# Mutating a minibinder against an RNA-binding domain of editase 1

The target was a double-stranded RNA-binding (DRBM) domain from rat double-stranded RNA-specific editase 1, an enzyme that converts adenosine to inosine in RNA. The site lay on the domain's β-strands and adjoining loops, which an 80-residue minibinder met with two helices.

Target sequence: PSGKNPVMILNELRPGLKYDFLSESGESHAKSFVMSVVVDGQFFEGSGRNKKLAKARAAQSALATVFN

Starting binder: SEEIREEIRQLRRRIRTLKRILRRLKRFLRRLQRELARAGGVSPRLKRLIERSKQQIRHVKRIIRRLKRRIRELQEELAQ

Backbone model:
Amino acid sequence: PSGKNPVMILNELRPGLKYDFLSESGESHAKSFVMSVVVDGQFFEGSGRNKKLAKARAAQSALATVFN
Amino acid sequence: SEEIREEIRQLRRRIRTLKRILRRLKRFLRRLQRELARAGGVSPRLKRLIERSKQQIRHVKRIIRRLKRRIRELQEELAQ
């Protein structure tokens, strides 16, 4: 209950980012989603069991690469 | 074979999305190139950003090529 999630952090650093849905795969009870984001001309992906987690993981990759 | 056709449809959707992303990356690259020109062509920071942007465009193009190759393989399976 303490820190900002990576999507919020990335938005503070680069407002107005657009996330894209790339794919959904797997069986209905075990779906895997892939989301992406472009930050400063760089392409990042993330995957997860729902779109929200996939989006957060794409944001985390962008933070790790572009801002650290 | 309906499973194969569905996979092809999913791959085609992913390619369409990646092509939209590619257009955004190309627009960003053109913006960087215009900024470099306005700076007189002398900016190590802009040159680095331009090179990195080109690398990302190549990366996305490679992904699209792999997906197109996968579609061709699936289409051959349908023809058997």
């Amino acid at each position: 209950p303490s820190g900002k999630n990576p999507v919020m952090i990335l938005n503070e650093l680069r407002p107005g980012l657009k996330y894209d849905f790339l794919s959904e795969s797997g069986e209905s009870h075990a779906k895997s989603f892939v989301m992406s984001v472009v930050v400063d001309g760089q392409f990042f992906e993330g995957s997860g069991r729902n779109k929200k987690l996939a989006k957060a993981r794409a944001a985390q990759s962008a933070l790790a690469t572009v801002f650290n | 074979s309906e499973e194969i056709r569905e996979e092809i449809r999913q791959l085609r959707r992913r390619i369409r999305t990646l092509k939209r992303i590619l257009r955004r990356l190309k627009r960003f690259l053109r913006r960087l190139q215009r900024e470099l020109a306005r700076a007189g062509g002398v900016s190590p920071r802009l040159k680095r950003l331009i090179e990195r942007s080109k690398q990302q465009i190549r990366h996305v193009k490679r992904i699209i090529r792999r997906l197109k190759r996968r579609i061709r393989e699936l289409q051959e399976e349908l023809a058997q």

The target's strands presented hydrophobic Leu22, Val38 and Phe43 among polar Asp20, Ser23 and Gln42, with Asp40 and Gly41 in a connecting loop. Every structure and outcome here reflects a computer prediction, not a laboratory measurement. Each variant was made from the running best, initially the starting binder, and a mutation was carried forward only where stated.

## 1. Phe28→Arg

Phe28, on the binder's first helix, rested against the target's Asp40 and Gly41. Variant Phe28→Arg, assessed against the target, showed a large loss in predicted affinity. No reliable bound arrangement emerged. Glycine leaves the loop's backbone exposed, and a flat ring probably covered it better than a flexible, charged chain could.

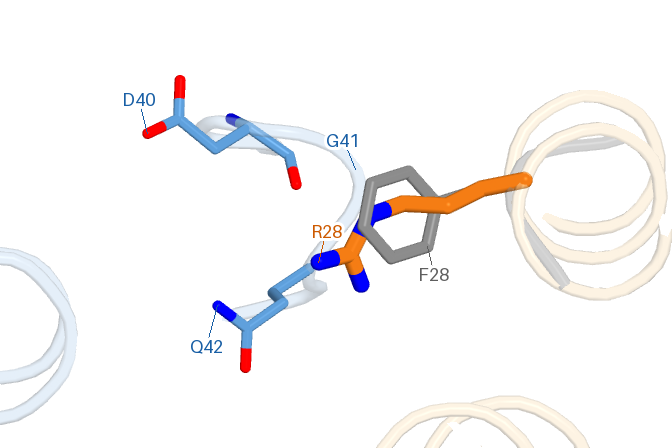
Phe28→Arg near target Asp40, Gly41 and Gln42, with the old binder overlaid on the new pose, the old side chain gray, the new one orange and target residues blue. Only one of the repeated predictions is pictured each time, with dashes for its possible hydrogen bonds; the text goes by what most predictions agree on, which may be fewer bonds.

## 2. Arg24→Leu

The binder's Arg24, also on the first helix, formed a salt bridge with target Asp20. Arg24→Leu, when placed in the running best, shifted predicted binding unfavorably. Leucine found no lasting partner, and the binder moved, with its Arg14 and Thr17 leaving target Leu22. Either the missing bridge or the rearrangement could have been responsible.

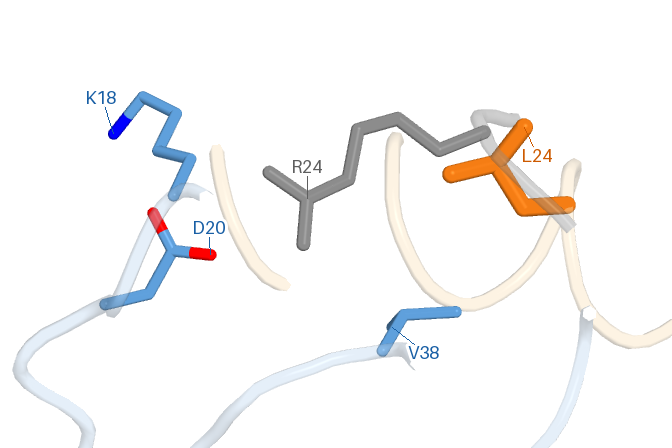
Arg24→Leu beside target Lys18, Asp20 and Val38.

## 3. Arg24→Glu

This mutation reversed the charge of the binder residue paired with target Asp20. With Arg24→Glu, the binder was predicted to grip the target worse. The glutamate only grazed target Val38. Binder Arg14 gained a salt bridge to the target's own Glu24, but packing was lost at target Leu22, Val38 and Phe43, which may have mattered as much as the charge.

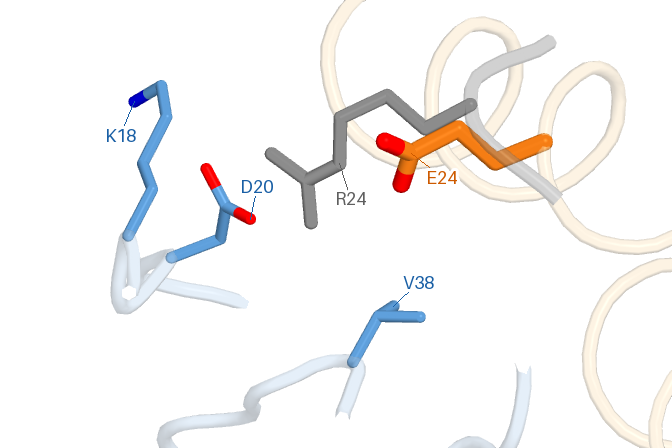
Arg24→Glu beside target Lys18, Asp20 and Val38.

## 4. Arg24→Trp

A large aromatic ring next replaced the arginine that bridged to target Asp20. Variant Arg24→Trp showed a large loss in computed affinity. The binder could not be placed with confidence, so the cause was uncertain, though a rigid ring may have been hard to accommodate here.

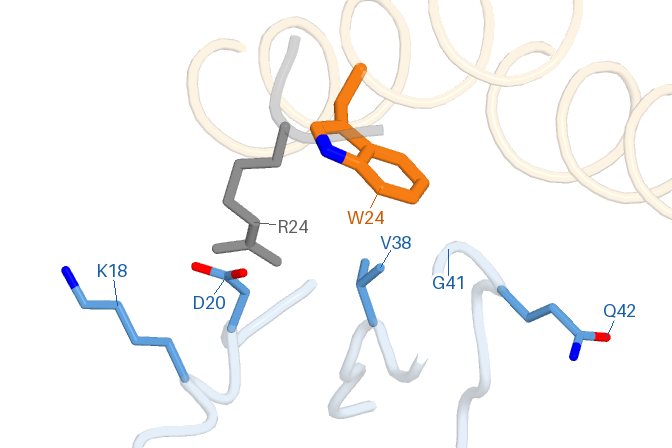
Arg24→Trp with target Lys18, Asp20, Val38, Gly41 and Gln42.

## 5. Arg24→Gly

Glycine removed the side chain facing target Asp20 altogether. Placed in the running best, Arg24→Gly weakened modelled binding slightly. Position 24 made no persistent contact, while binder Leu25 and Gln56 took over from Leu18 against target Phe43. Having no side chain cost less than having leucine or tryptophan, suggesting that those losses involved more than the salt bridge.

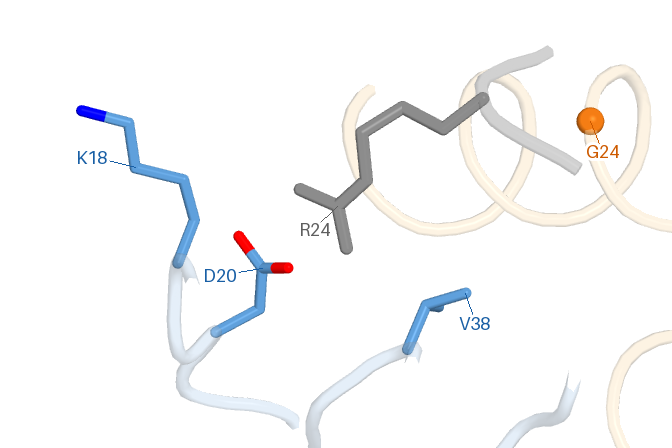
Arg24→Gly beside target Lys18, Asp20 and Val38.

## 6. Arg14→Ala

Earlier in the first helix, binder Arg14 lay against target Leu22 and Ser23. With Arg14→Ala, the binder was expected to grip worse. Alanine scarcely reached Leu22, and binder Arg52 came away from target Gln42, although binder Ile63 picked up target Phe43. Arginine's long hydrocarbon stem had probably supplied packing that a methyl group could not.

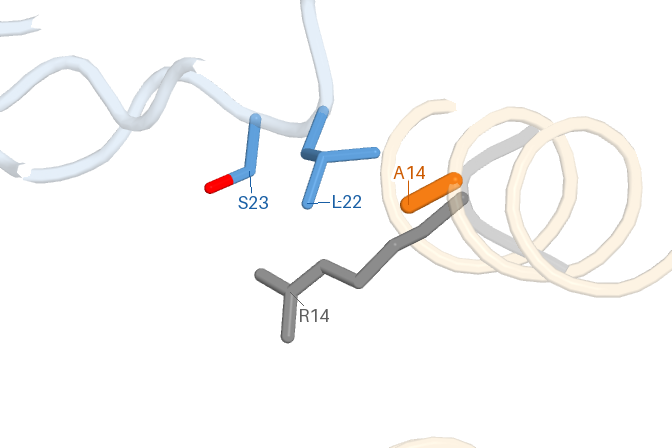
Arg14→Ala beside target Leu22 and Ser23.

## 7. Gln10→Ala

Gln10, another turn back along the binder's helix, only brushed target Glu24. Variant Gln10→Ala brought a gain in predicted affinity and became the running best. Alanine had no stable contact with the target, so contacts did not explain the gain. Its strong tendency to form helices was one possible reason.

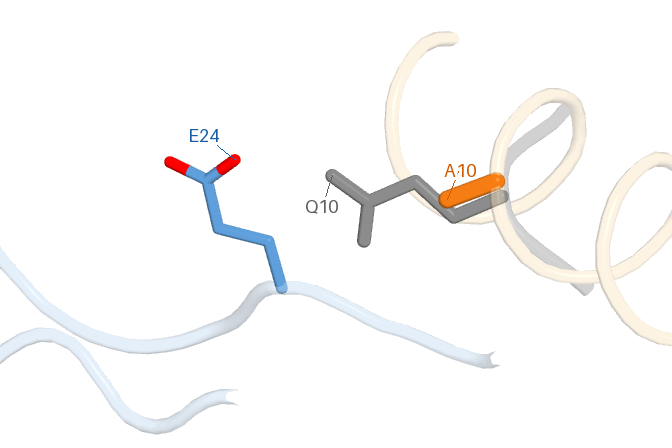
Gln10→Ala with target Glu24.

## 8. Gln56→Thr

On the binder's second helix, Gln56 leaned on target Gln42 and hydrogen-bonded to the backbone of Phe43. Gln56→Thr, added to the running best, shifted computed binding favorably and was carried forward with Ala10. Threonine hydrogen-bonded to the backbone of target Gly41 and nestled against both Gln42 and Phe43. A shorter polar side chain apparently fitted this strand more snugly.

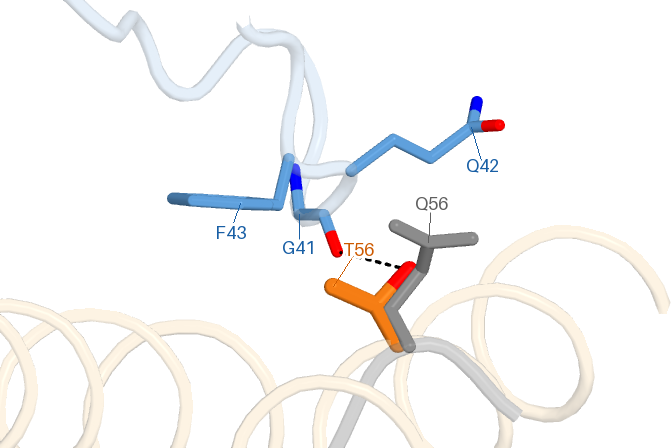
Gln56→Thr beside target Gly41, Gln42 and Phe43.

## 9. Thr17→Ala

Thr17, in the binder's first helix, sat against target Leu22. With Thr17→Ala, the modelled grip was worse. Alanine made only glancing contact with target Phe21 and Leu22, while binder Arg14 traded target Ser23 for a salt bridge to Glu45. Threonine likely filled a small space that alanine left open.

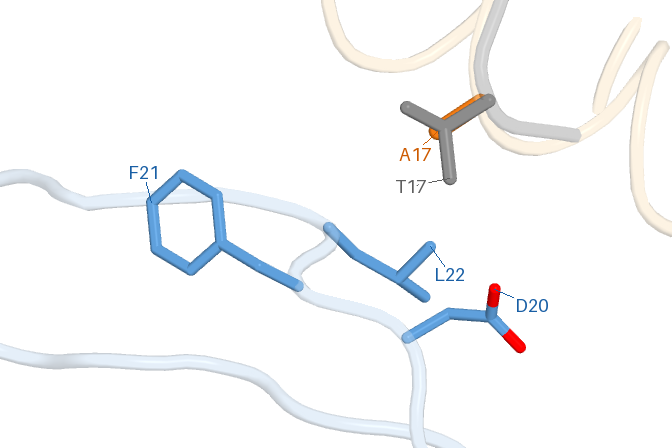
Thr17→Ala beside target Asp20, Phe21 and Leu22.

## 10. Leu49→Tyr

Leu49, on the binder's second helix, had no regular contact with the target. Variant Leu49→Tyr showed essentially no change in predicted affinity and was not kept. Tyrosine just reached target Asp40, and binder Thr17 gained contact with target Asp20. The ring was probably too peripheral to add much.

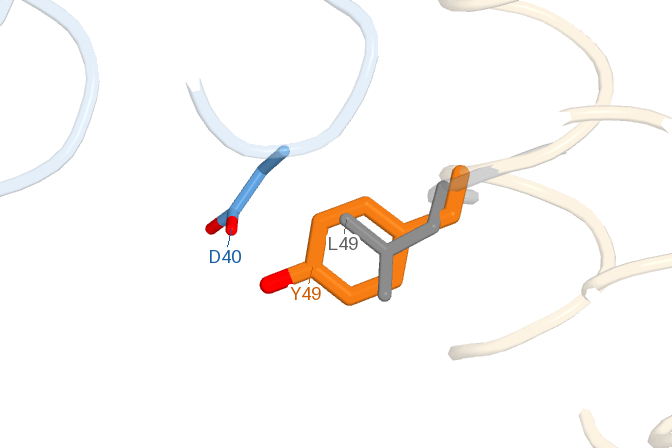
Leu49→Tyr with target Asp40.

## 11. Ile21→Asn

Ile21, central to the contact face of the binder's first helix, touched target Asp20 and Phe43. Ile21→Asn, when placed in the running best, sharply weakened predicted binding. Asparagine nevertheless hydrogen-bonded to target Ser36 and met Val38 and Phe43, while binder Arg14 left target Leu22. An amide must shed water to sit among hydrophobic groups, and the new bond probably did not repay that cost.

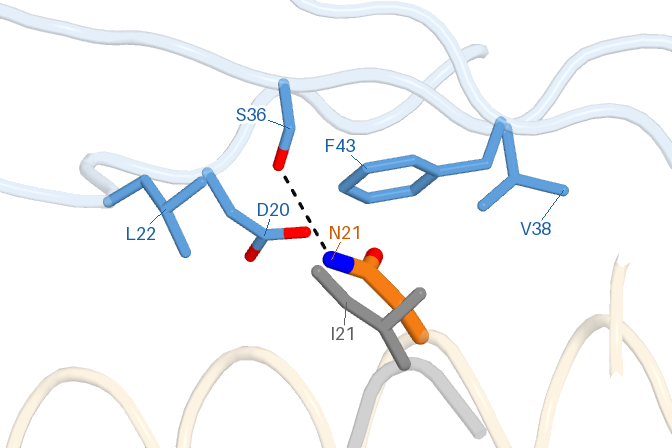
Ile21→Asn among target Asp20, Leu22, Ser36, Val38 and Phe43.

## 12. Arg52→Asn

In the running best, Arg52 on the second helix only skimmed target Gln42. With Arg52→Asn, the binder was predicted to grip about the same. Asparagine settled against Gln42 and binder Leu49 reached target Asp40, but binder Arg20 approached the similarly positive target Lys18. Small gains and costs may have cancelled.

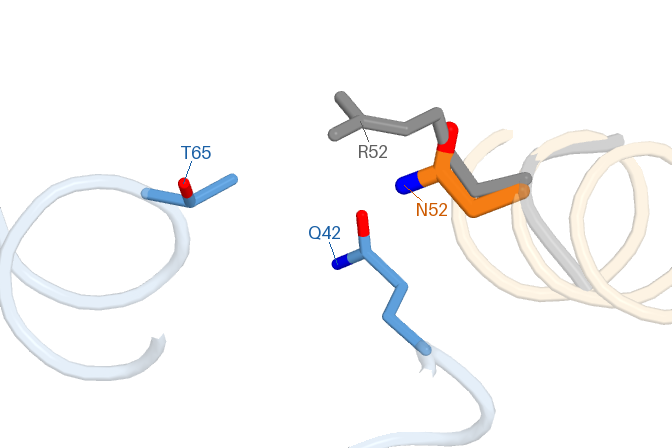
Arg52→Asn with target Gln42 and Thr65.

## 13. Thr56→Leu

Binder Thr56 hydrogen-bonded to the target's Gly41 backbone and contacted Gln42 and Phe43. Variant Thr56→Leu suffered a large loss in computed affinity. The prediction gave no trustworthy placement for the binder. Leucine is bulkier than threonine and its side chain cannot hydrogen-bond, which plausibly made it a poor neighbor for exposed backbone.

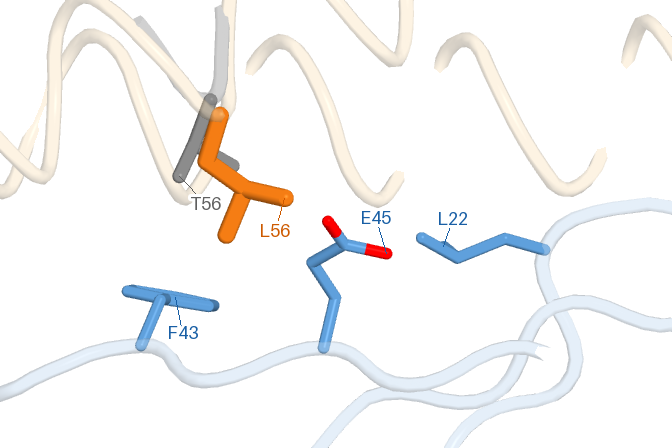
Thr56→Leu with target Leu22, Phe43 and Glu45, the old binder overlaid on the new pose.

## 14. Arg52→Tyr

Binder Arg52, lightly touching target Gln42, was now exchanged for an aromatic residue. Arg52→Tyr shifted modelled binding unfavorably. Tyrosine lay against Gln42, and binder Arg14 swapped target Ser23 for a salt bridge to Glu45. Binder Arg45 also came near the target's Arg14. That repulsion may have contributed, but the asparagine variant had tolerated another like-charge pair, so the explanation was incomplete.

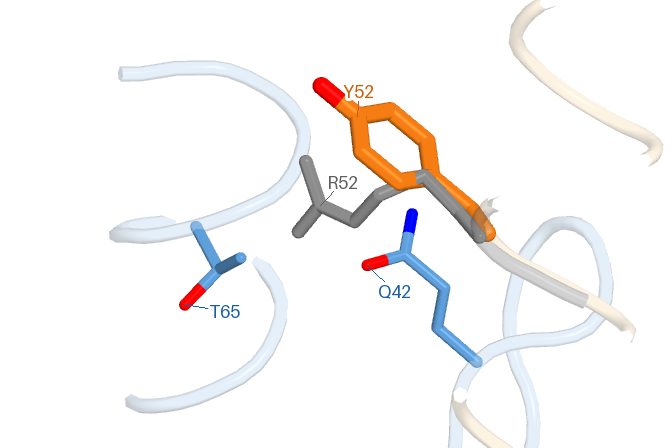
Arg52→Tyr with target Gln42 and Thr65.

## 15. Thr56→Ser

This mutation took a methyl group from the binder threonine that met target Gly41, Gln42 and Phe43. With Thr56→Ser, the expected grip was about the same, and threonine stayed. Serine touched Gln42 and Phe43 and hydrogen-bonded to the latter's backbone, while binder His59 also reached Phe43. Set beside glutamine and leucine, this suggested that small size and a hydroxyl mattered more than the methyl.

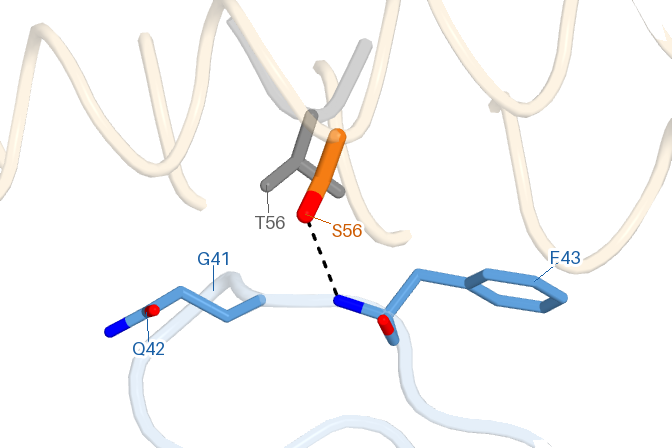
Thr56→Ser beside target Gly41, Gln42 and Phe43.

## 16. Thr17→Leu

Binder Thr17, resting on target Leu22, was replaced by a larger, nonpolar residue. Variant Thr17→Leu showed a large drop in predicted affinity. The leucine contacted target Asp20 and Leu22, but binder Leu18 lost its hold on Leu22. Contacts alone hardly explained so large an effect, though together with the alanine result it hinted at a space sized for threonine.

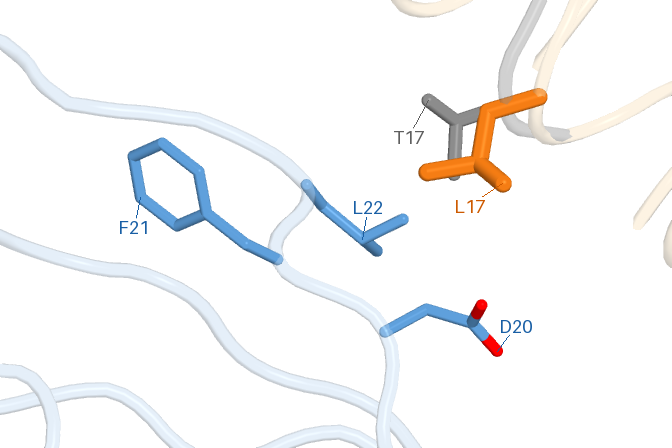
Thr17→Leu beside target Asp20, Phe21 and Leu22.

## 17. Arg14→Phe

Binder Arg14 still lay along target Leu22 and Ser23. Arg14→Phe, when placed in the running best, greatly weakened computed binding. No dependable picture of the complex resulted. Hydrophobic bulk was apparently not enough here, and flexibility or positive charge may also have been needed.

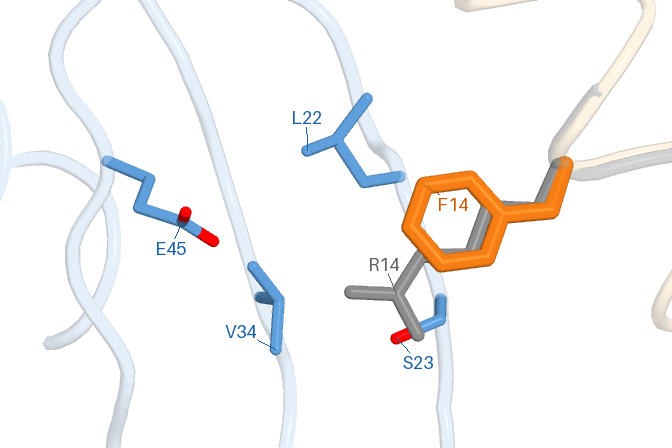
Arg14→Phe with target Leu22, Ser23, Val34 and Glu45.

## 18. Arg24→Glu

The charge reversal at binder Arg24, still bridged to target Asp20, was repeated with Ala10 and Thr56 present. With Arg24→Glu, this binder was predicted to grip about the same, so arginine remained. Glutamate rested on target Val38, binder Arg14 bridged to target Glu45, and binder Thr17 met target Asp20. Unlike in variant 3, no packing was lost elsewhere, perhaps because the updated binder depended less on the original bridge.

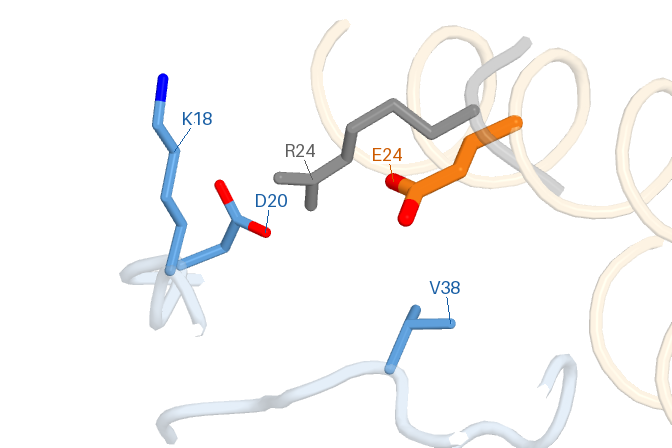
Arg24→Glu beside target Lys18, Asp20 and Val38.

## 19. Arg14→Lys

Another positive residue replaced binder Arg14 opposite target Leu22 and Ser23. Variant Arg14→Lys gave a slight gain in predicted affinity and became the running best. Lysine kept the contact with Leu22 but not Ser23. Unlike alanine and phenylalanine, it preserved a long, flexible, charged chain, which probably suited the position, although the contacts did not explain its edge over arginine.

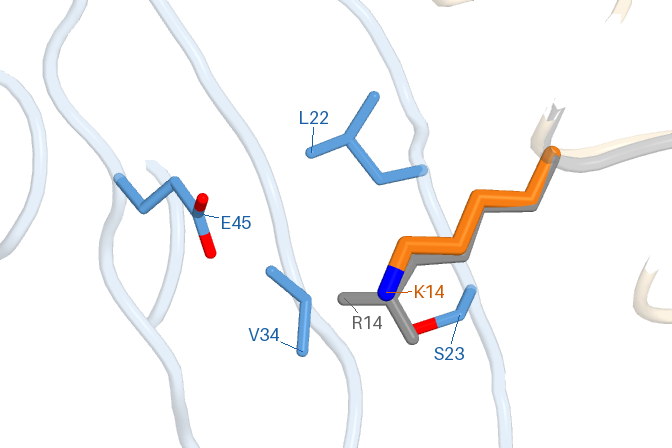
Arg14→Lys with target Leu22, Ser23, Val34 and Glu45.

## The final design

The best design overall combined Gln10→Ala, Arg14→Lys and Gln56→Thr. Its predicted binding was far better than the starting binder's, and its interface was modelled with confidence.

Final binder: SEEIREEIRALRRKIRTLKRILRRLKRFLRRLQRELARAGGVSPRLKRLIERSKQTIRHVKRIIRRLKRRIRELQEELAQ

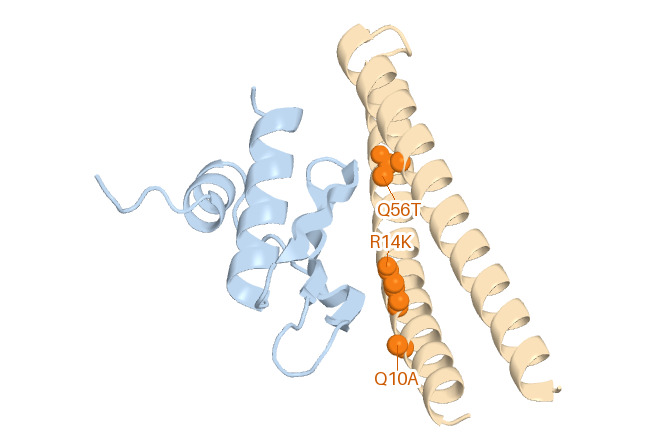
The final complex, with the target pale blue, the binder pale orange and the side chains of binder Ala10, Lys14 and Thr56 as orange spheres.

## What this target wants from a binder

The predictions favored a hydrophobic stripe along the first helix, with Ile21 against target Phe43 and Phe28 over the target's Asp40–Gly41 loop. Binder Leu18, Leu25 and second-helix Val60 completed the packing around target Val38 and Phe43, but were never mutated.

Near target Leu22, they favored a modestly sized threonine at binder position 17 and a long, positive side chain at 14, with alanine just off the interface at 10. Position 56 did best with a small hydroxyl-bearing residue against target Gly41 to Phe43, although its backbone hydrogen bond did not appear in the final model. Arginine facing target Asp20 was never bettered at position 24, but glutamate matched it in a later background.

The predictions argued against asparagine at binder position 21, arginine at 28, leucine at 17, 24 or 56, alanine at 14 or 17, and the aromatic rings tried at 14, 24 and 52. Overall, they favored side chains matched in size and polarity to the surface beneath them over those that merely added contacts.